Nanobody design against an alphaproteobacterial STAS domain protein

The target is a STAS domain-containing protein from Alphaproteobacteria: MVSVRKEAIVTIEGTLGVKDSKDIGQRLYEALDKHECVTIDVHEQAECSIGIVQIIISAQRTARHLGRELRLADTPSPAFKTILIRAGLLSPDGGARTEEEQFWVSSAAELDRELDGVTS

The starting nanobody, numbered sequentially along its chain, is: QVKLEESGGGLVQAGRSLRLSCAASEHIDDFFIMGWFRQAPGKERESVAVIYIGGDSTSYADSVKGRFTISRDNAKKTLYLQMNSLKPEDTAVYYCAAYRGYYSNRLSWGQGTQVTVSS

A model of the two together, with the target as the first chain:
Amino acid sequence: MVSVRKEAIVTIEGTLGVKDSKDIGQRLYEALDKHECVTIDVHEQAECSIGIVQIIISAQRTARHLGRELRLADTPSPAFKTILIRAGLLSPDGGARTEEEQFWVSSAAELDRELDGVTS
Amino acid sequence: QVKLEESGGGLVQAGRSLRLSCAASEHIDDFFIMGWFRQAPGKERESVAVIYIGGDSTSYADSVKGRFTISRDNAKKTLYLQMNSLKPEDTAVYYCAAYRGYYSNRLSWGQGTQVTVSS
Repeated sequence: MVSVRKEAIVTIEGTLGVKDSKDIGQRLYEALDKHECVTIDVHEQAECSIGIVQIIISAQRTARHLGRELRLADTPSPAFKTILIRAGLLSPDGGARTEEEQFWVSSAAELDRELDGVTS
Repeated sequence: QVKLEESGGGLVQAGRSLRLSCAASEHIDDFFIMGWFRQAPGKERESVAVIYIGGDSTSYADSVKGRFTISRDNAKKTLYLQMNSLKPEDTAVYYCAAYRGYYSNRLSWGQGTQVTVSS
């Protein structure tokens, strides 16, 4: 009996260009508008795209505005972690001390394990 | 960074009740999940009860259903756990935890309060 929250998974894959950013942003907005929880699954090819960080940050703002949960499916690859460090979203050593930094290094699976026993 | 401080623990005889409180340093109305967890000696920490922002829906571990009640008071920035019909197996350190959901993927934790239930 698991009906406490409805979740949508939005998969972002392939190398992203300028056109793709608008389409993905619209998909994320629609998912957040329709679902209490959205999990973003960024595939390896998309992680290297410079626009991916801005897309996710925009989705965080939307989630806050609509009162929704937003999560990342996986922890960042080493290449993506380098991008996050250069963007100032992680500490120079790749660590995460603030709640905002922790967003980027935690995964939906980790949170689900912490809540296991009451949400399953 | 929210700070959570638990209180209300103590030594109590089996069959009696306790009420735990968790005071938050910030408004709690935008926390997507708040909850109570516990860790008994030599065991892993386990979830006990959670309450959701979106309508005060609640969920409980099977071992406490019908005996424990989670609630919150947004005006007082406080989360509660009413624990009735306490049993020796409820003996543990109880932790308050909270999660904002829109820019944090991790629970924020309090330091814990000891509950000891004697037979």

Every structure and binding outcome here comes from prediction, and none has been measured.

Trial 1 makes Y102L and Y103V in the nanobody's CDR3. The starting design has no reliable pose, so neither tyrosine has known contacts. The pair is predicted to impair binding. The variant also fails to settle on the target, leaving no contacts to explain the loss. The starting design remains the template, the best design so far, against which each trial is compared.

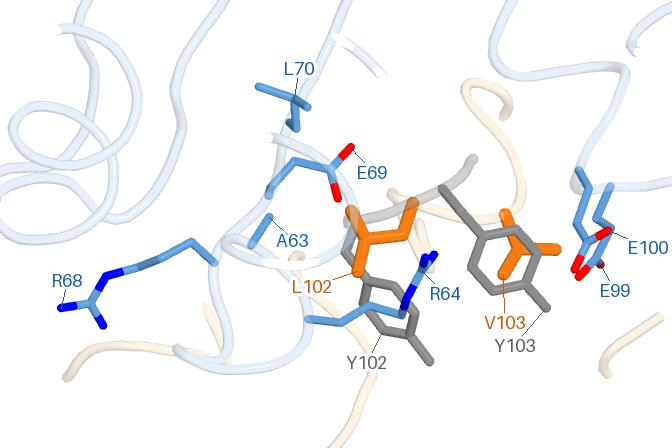
Y102L and Y103V near target R64, E69 and E99, with old side chains gray, new ones orange and target residues blue. Only one of the repeated predictions is pictured each time, with dashes for its possible hydrogen bonds; a bond that most other predictions lack is treated as absent in the text.

Trial 2 combines G55I in CDR2 with S104G in CDR3, again at positions without known contacts. Predicted affinity increases, and this variant becomes the template. It has a defined pose, with I55 against target R5 and E36 and G104 grazing target E99, Q102, F103 and S106. Isoleucine may add nonpolar surface while glycine lets the loop fit closer, but the trial cannot separate the two.

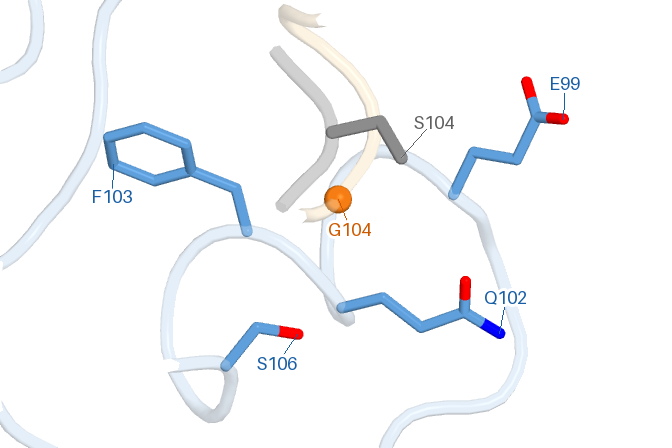
S104G with target E99, Q102, F103 and S106.

Trial 3 tries I33V in CDR1, where the isoleucine rests on target L115. The variant is expected to be a weaker binder and is dropped. Its pose is uncertain. Valine is one carbon shorter and may not reach far enough to keep the hydrophobic contact.

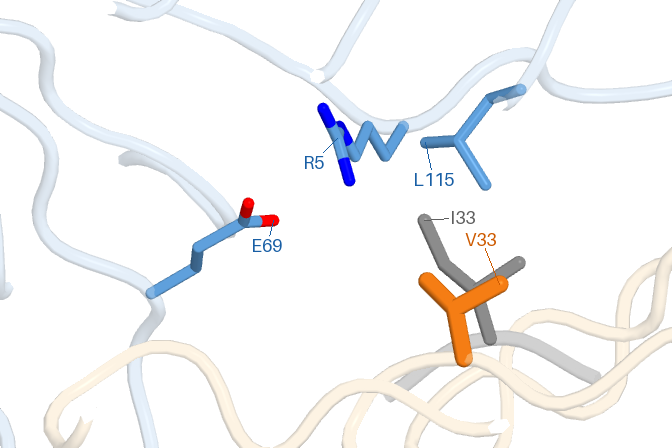
I33V with target R5, E69 and L115.

Trial 4 pairs Y103F and R106K in CDR3. Y103 lies against target E99, and R106 forms a salt bridge with target E110. The swaps are predicted to be tolerated, with no clear gain, so the template stays. The phenylalanine contacts target R64, E99 and E100, the lysine only brushes target S106, and binder N105 gains a hydrogen bond to the backbone of target F103. These contacts may offset the lost salt bridge.

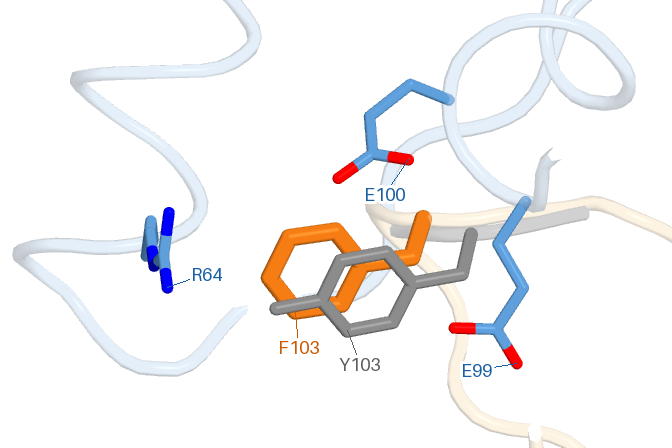
Y103F with target R64, E99 and E100.

Trial 5 joins Y103F with V50I in CDR2. The tyrosine touches target E99, and the valine touches target L115 and V118. Predicted affinity is essentially unchanged, and neither swap is kept. I50 has the same partners as the valine, while the phenylalanine meets target R64 and E99. The extra carbon at 50 seems to fit without adding much.

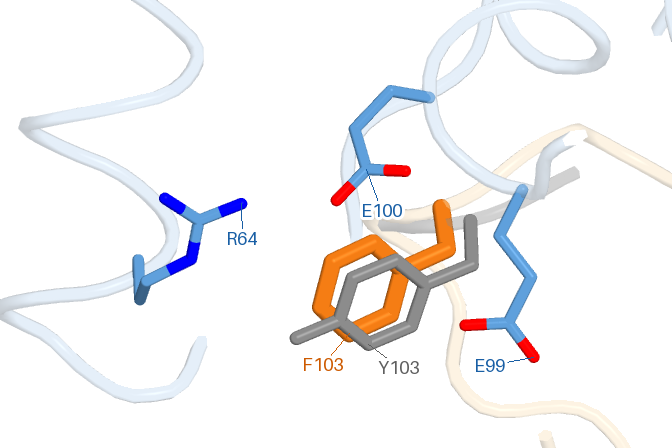
Y103F beside target R64, E99 and E100.

Trial 6 makes Y102S, replacing a CDR3 ring that sits on target helix residues A63 and R64. This is computed to be unfavorable and is set aside. No dependable pose emerges. Serine keeps a hydroxyl, but probably cannot cover the alanine and the arginine's long side chain as a ring does.

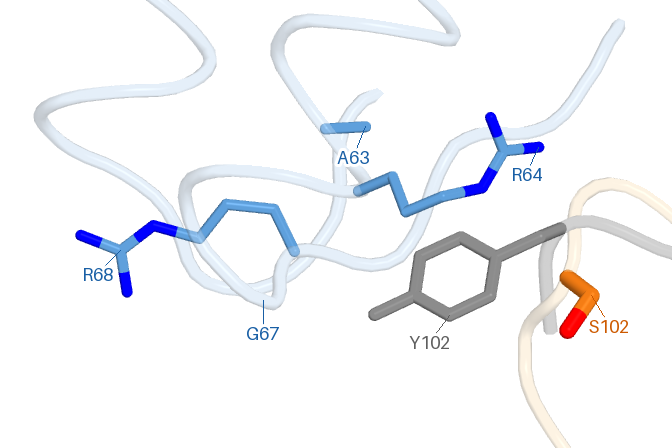
Y102S, laid onto the template's pose, with target A63, R64, G67 and R68.

Trial 7 combines S59A in CDR2 with Y103F. The serine lies against V118 and T119 in the target's tail, and the tyrosine against target E99. The result is computed to be neutral, and the template stands. A59 keeps both partners. The phenylalanine touches target Q60, R64 and E100 and makes a backbone-to-backbone hydrogen bond with E100. Three neutral results with Y103F suggest that this tyrosine's hydroxyl is dispensable.

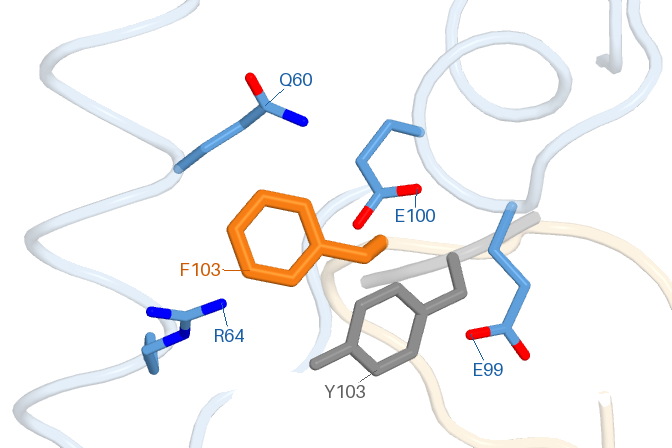
Y103F with target Q60, R64, E99 and E100.

Trial 8 makes R100H and Y103D in CDR3. R100 grazes target E99, and Y103 rests on it. Predicted affinity decreases sharply, so both are discarded. The variant has no reliable pose. Together the swaps remove a positive charge and add a negative one beside a glutamate, which likely repels the loop, though their separate shares are unknown.

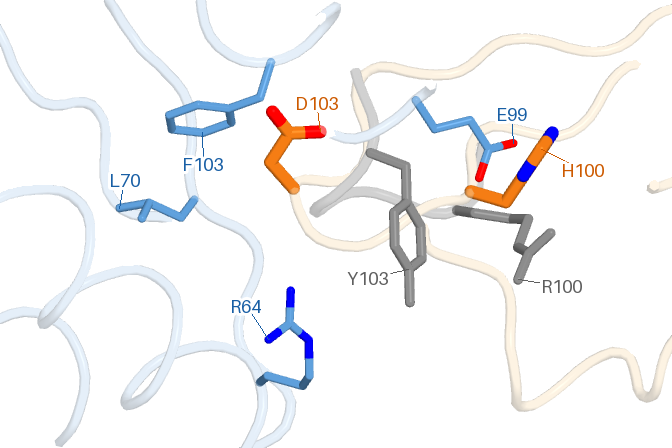
R100H and Y103D, laid onto the template's pose, with target R64, L70, E99 and F103.

Trial 9 tests I55S in CDR2, where the isoleucine contacts target R5 and E36. The swap is predicted to impair binding, and I55 stays. The pose becomes uncertain. Although both partners are charged, they seem to prefer a bulky group against their carbon chains to a small polar one, which suggests that G55I contributes to the gain in trial 2.

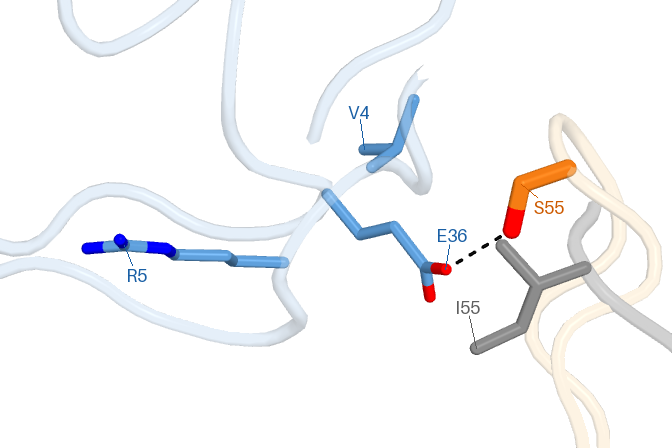
I55S with target V4, R5 and E36.

Trial 10 makes Y99D in CDR3. The tyrosine hydrogen-bonds to target E69 and lies against both E69 and L111. The variant is expected to be a much weaker binder and is rejected. It cannot be placed reliably on the target. Aspartate lacks the ring and the hydroxyl, and its charge may also oppose E69.

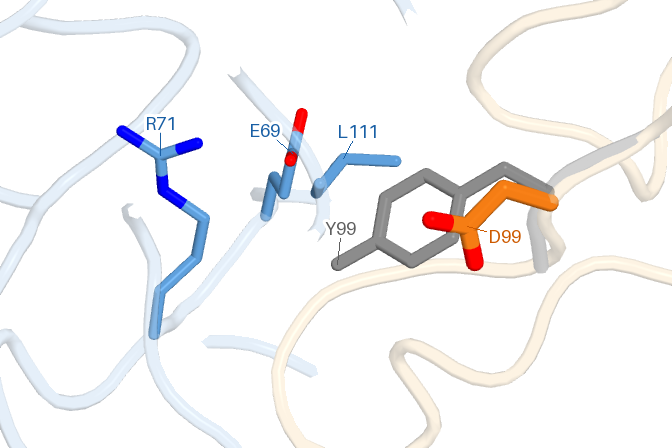
Y99D, laid onto the template's pose, with target E69, R71 and L111.

Trial 11 tries L107R in CDR3, where the leucine sits against L111 and E114 on a target helix. This is predicted to be highly damaging, and the leucine is retained. No stable pose is found. Arginine could in principle pair with E114, but losing the leucine-to-leucine contact apparently costs more.

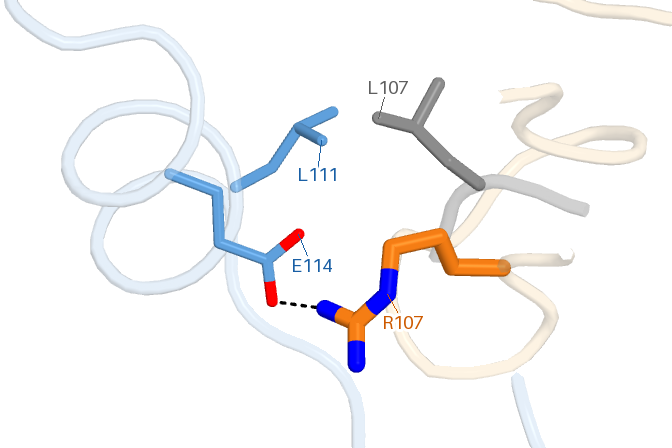
L107R with target L111 and E114.

Trial 12 makes Y99I, again replacing the tyrosine that bonds to target E69 and touches L111. Predicted affinity decreases steeply, and the template is unchanged. The pose is again undefined. Since an uncharged side chain also fares badly, repulsion alone is unlikely to explain trial 10. The tyrosine's reach, flat ring or hydrogen bond probably matters.

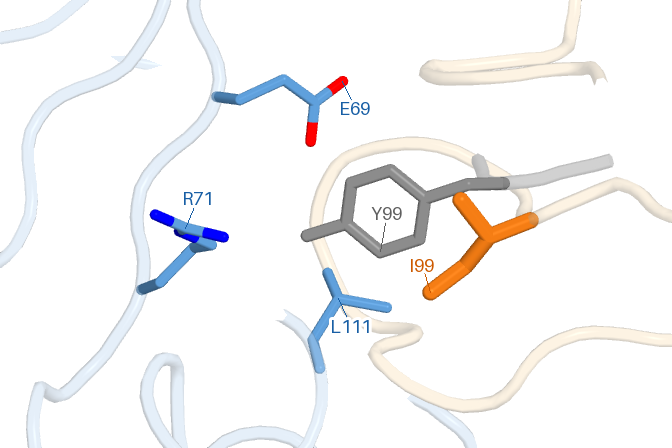
Y99I with target E69, R71 and L111.

Trial 13 combines Y99A and Y103I, exchanging the tyrosine at target E69 and L111 and the one at target E99. The pair is computed to be strongly unfavorable and is dropped. There is no trustworthy pose. Losing Y99 could account for this alone, so little can be concluded about isoleucine at 103.

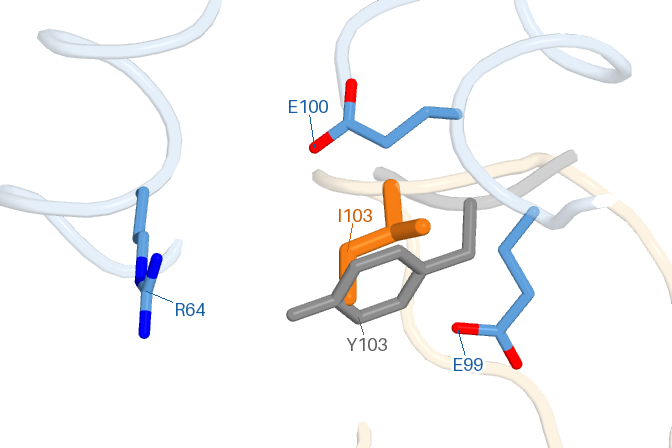
Y103I with target R64, E99 and E100.

Trial 14 brings together S59A and R106K. The serine contacts target V118 and T119, and the arginine has its salt bridge to target E110. The combination is predicted to be advantageous and becomes the template. A59 keeps the same neighbors, while K106 only skims E110. Alanine may suit the nonpolar V118, but the contacts do not explain the gain, and each swap gives a neutral result when paired with Y103F instead.

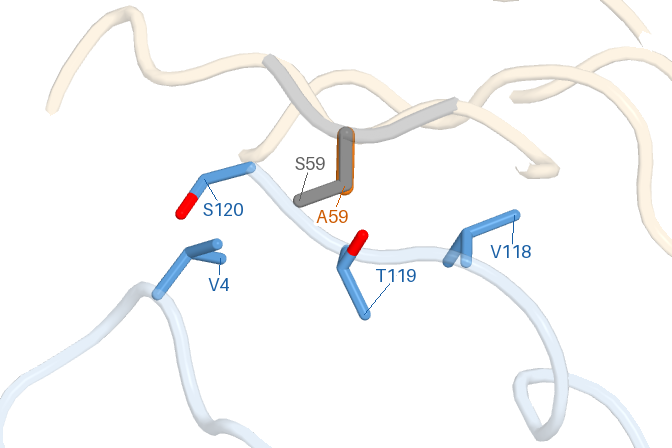
S59A with target V4, V118, T119 and S120.

Trial 15 makes A59T and Y103Q. In the new template, A59 touches target V118 and T119, and Y103 touches target R64. The swaps are predicted to impair binding severely, and neither is adopted. The variant has no settled pose. Branched threonine may crowd the target's tail, or glutamine may be a poor substitute for a ring.

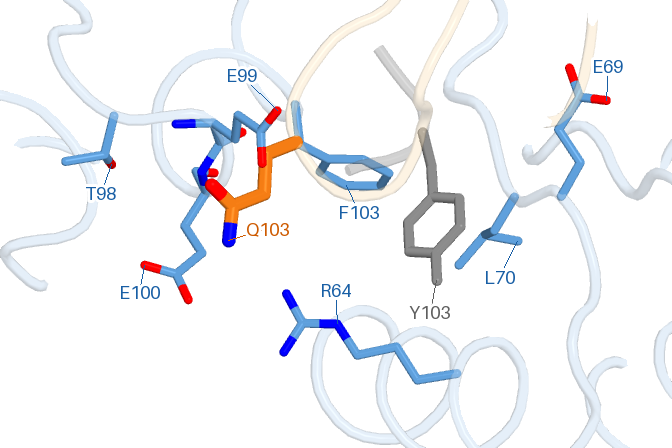
Y103Q, laid onto the template's pose, with nearby target residues including R64, E99 and F103.

Trial 16 makes F31N in CDR1, where the phenylalanine has no consistent target contact. The variant is expected to be a much stronger binder and becomes the template. N31 lies against target R64 and hydrogen-bonds to its backbone. Other binder residues adjust: I33 moves from target L115 to E69, framework F37 picks up L115, Y99 regains its hydrogen bond to E69, and F32 leaves target R68 and E69. A short polar side chain probably anchors CDR1 where the ring could not, helping the wider interface settle.

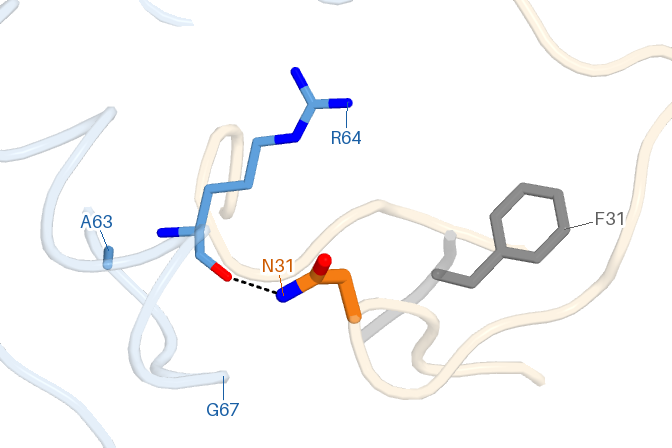
F31N, with the previous binder laid onto the new pose, near target A63, R64 and G67.

Trial 17 pairs N31Q with K106Y. The asparagine touches target R64 and bonds to its backbone, while the CDR3 lysine rests on target Q102. Predicted affinity decreases greatly, and both swaps are rejected. No reliable pose remains. Glutamine's extra carbon may misplace the amide, or tyrosine may be too bulky at 106; either could be responsible.

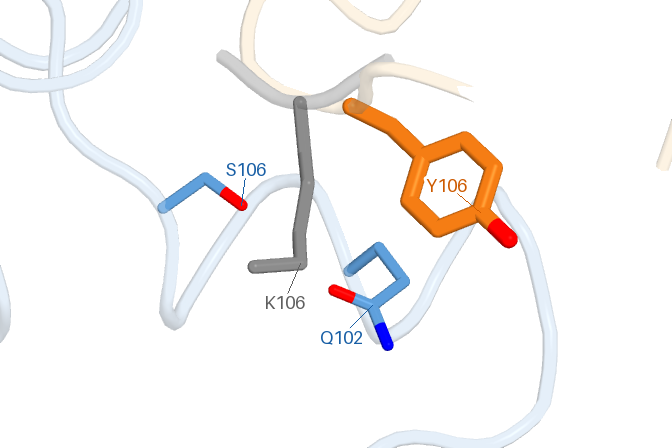
K106Y with target Q102 and S106.

The best design is that of trial 16, carrying F31N, G55I, S59A, S104G and R106K. It has a confidently modelled interface and is expected to be a much stronger binder than the start: QVKLEESGGGLVQAGRSLRLSCAASEHIDDNFIMGWFRQAPGKERESVAVIYIGIDSTAYADSVKGRFTISRDNAKKTLYLQMNSLKPEDTAVYYCAAYRGYYGNKLSWGQGTQVTVSS

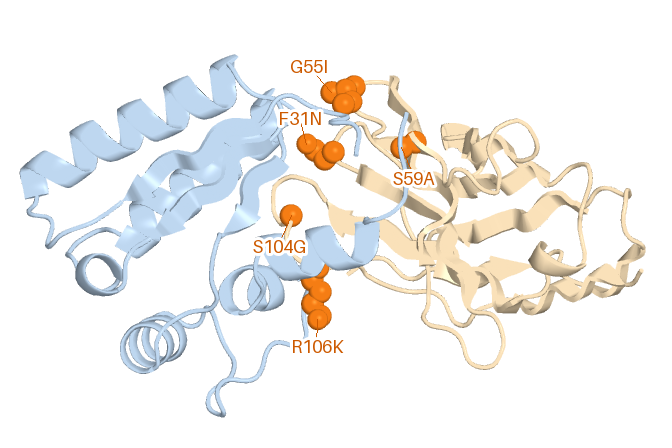
The whole complex, with the target pale blue, the binder pale orange and side chains that differ from the start as orange spheres.

Against this target, the predictions favor a CDR3 that meets the exposed strand and its neighboring helices. Binder G101 and G104 make backbone hydrogen bonds with target L70, and N105 bonds to the backbone of target L72, F103 and S106. Around them, the binder does best with tyrosine at 99 for target E69 and L111, aromatic rings at 102 and 103 along the helix bearing target R64, and leucine at 107 for target L111. Binder R100 forms a salt bridge with target E99, though it is never tested alone.

Outside CDR3, the predictions favor asparagine at 31 for the backbone of target R64, isoleucine at 33 and 55, and a small residue at 59 beside the target's tail. The framework also takes part, with F37 and S47 on target L115, R45 paired with target E114, and Y60 and K65 bonded to target T119. They disfavor shrinking binder residues 33, 55 or 102, replacing Y99, and putting arginine at 107. Non-aromatic residues at 103, threonine at 59, glutamine at 31 and tyrosine at 106 also look risky, but that evidence comes only from paired swaps.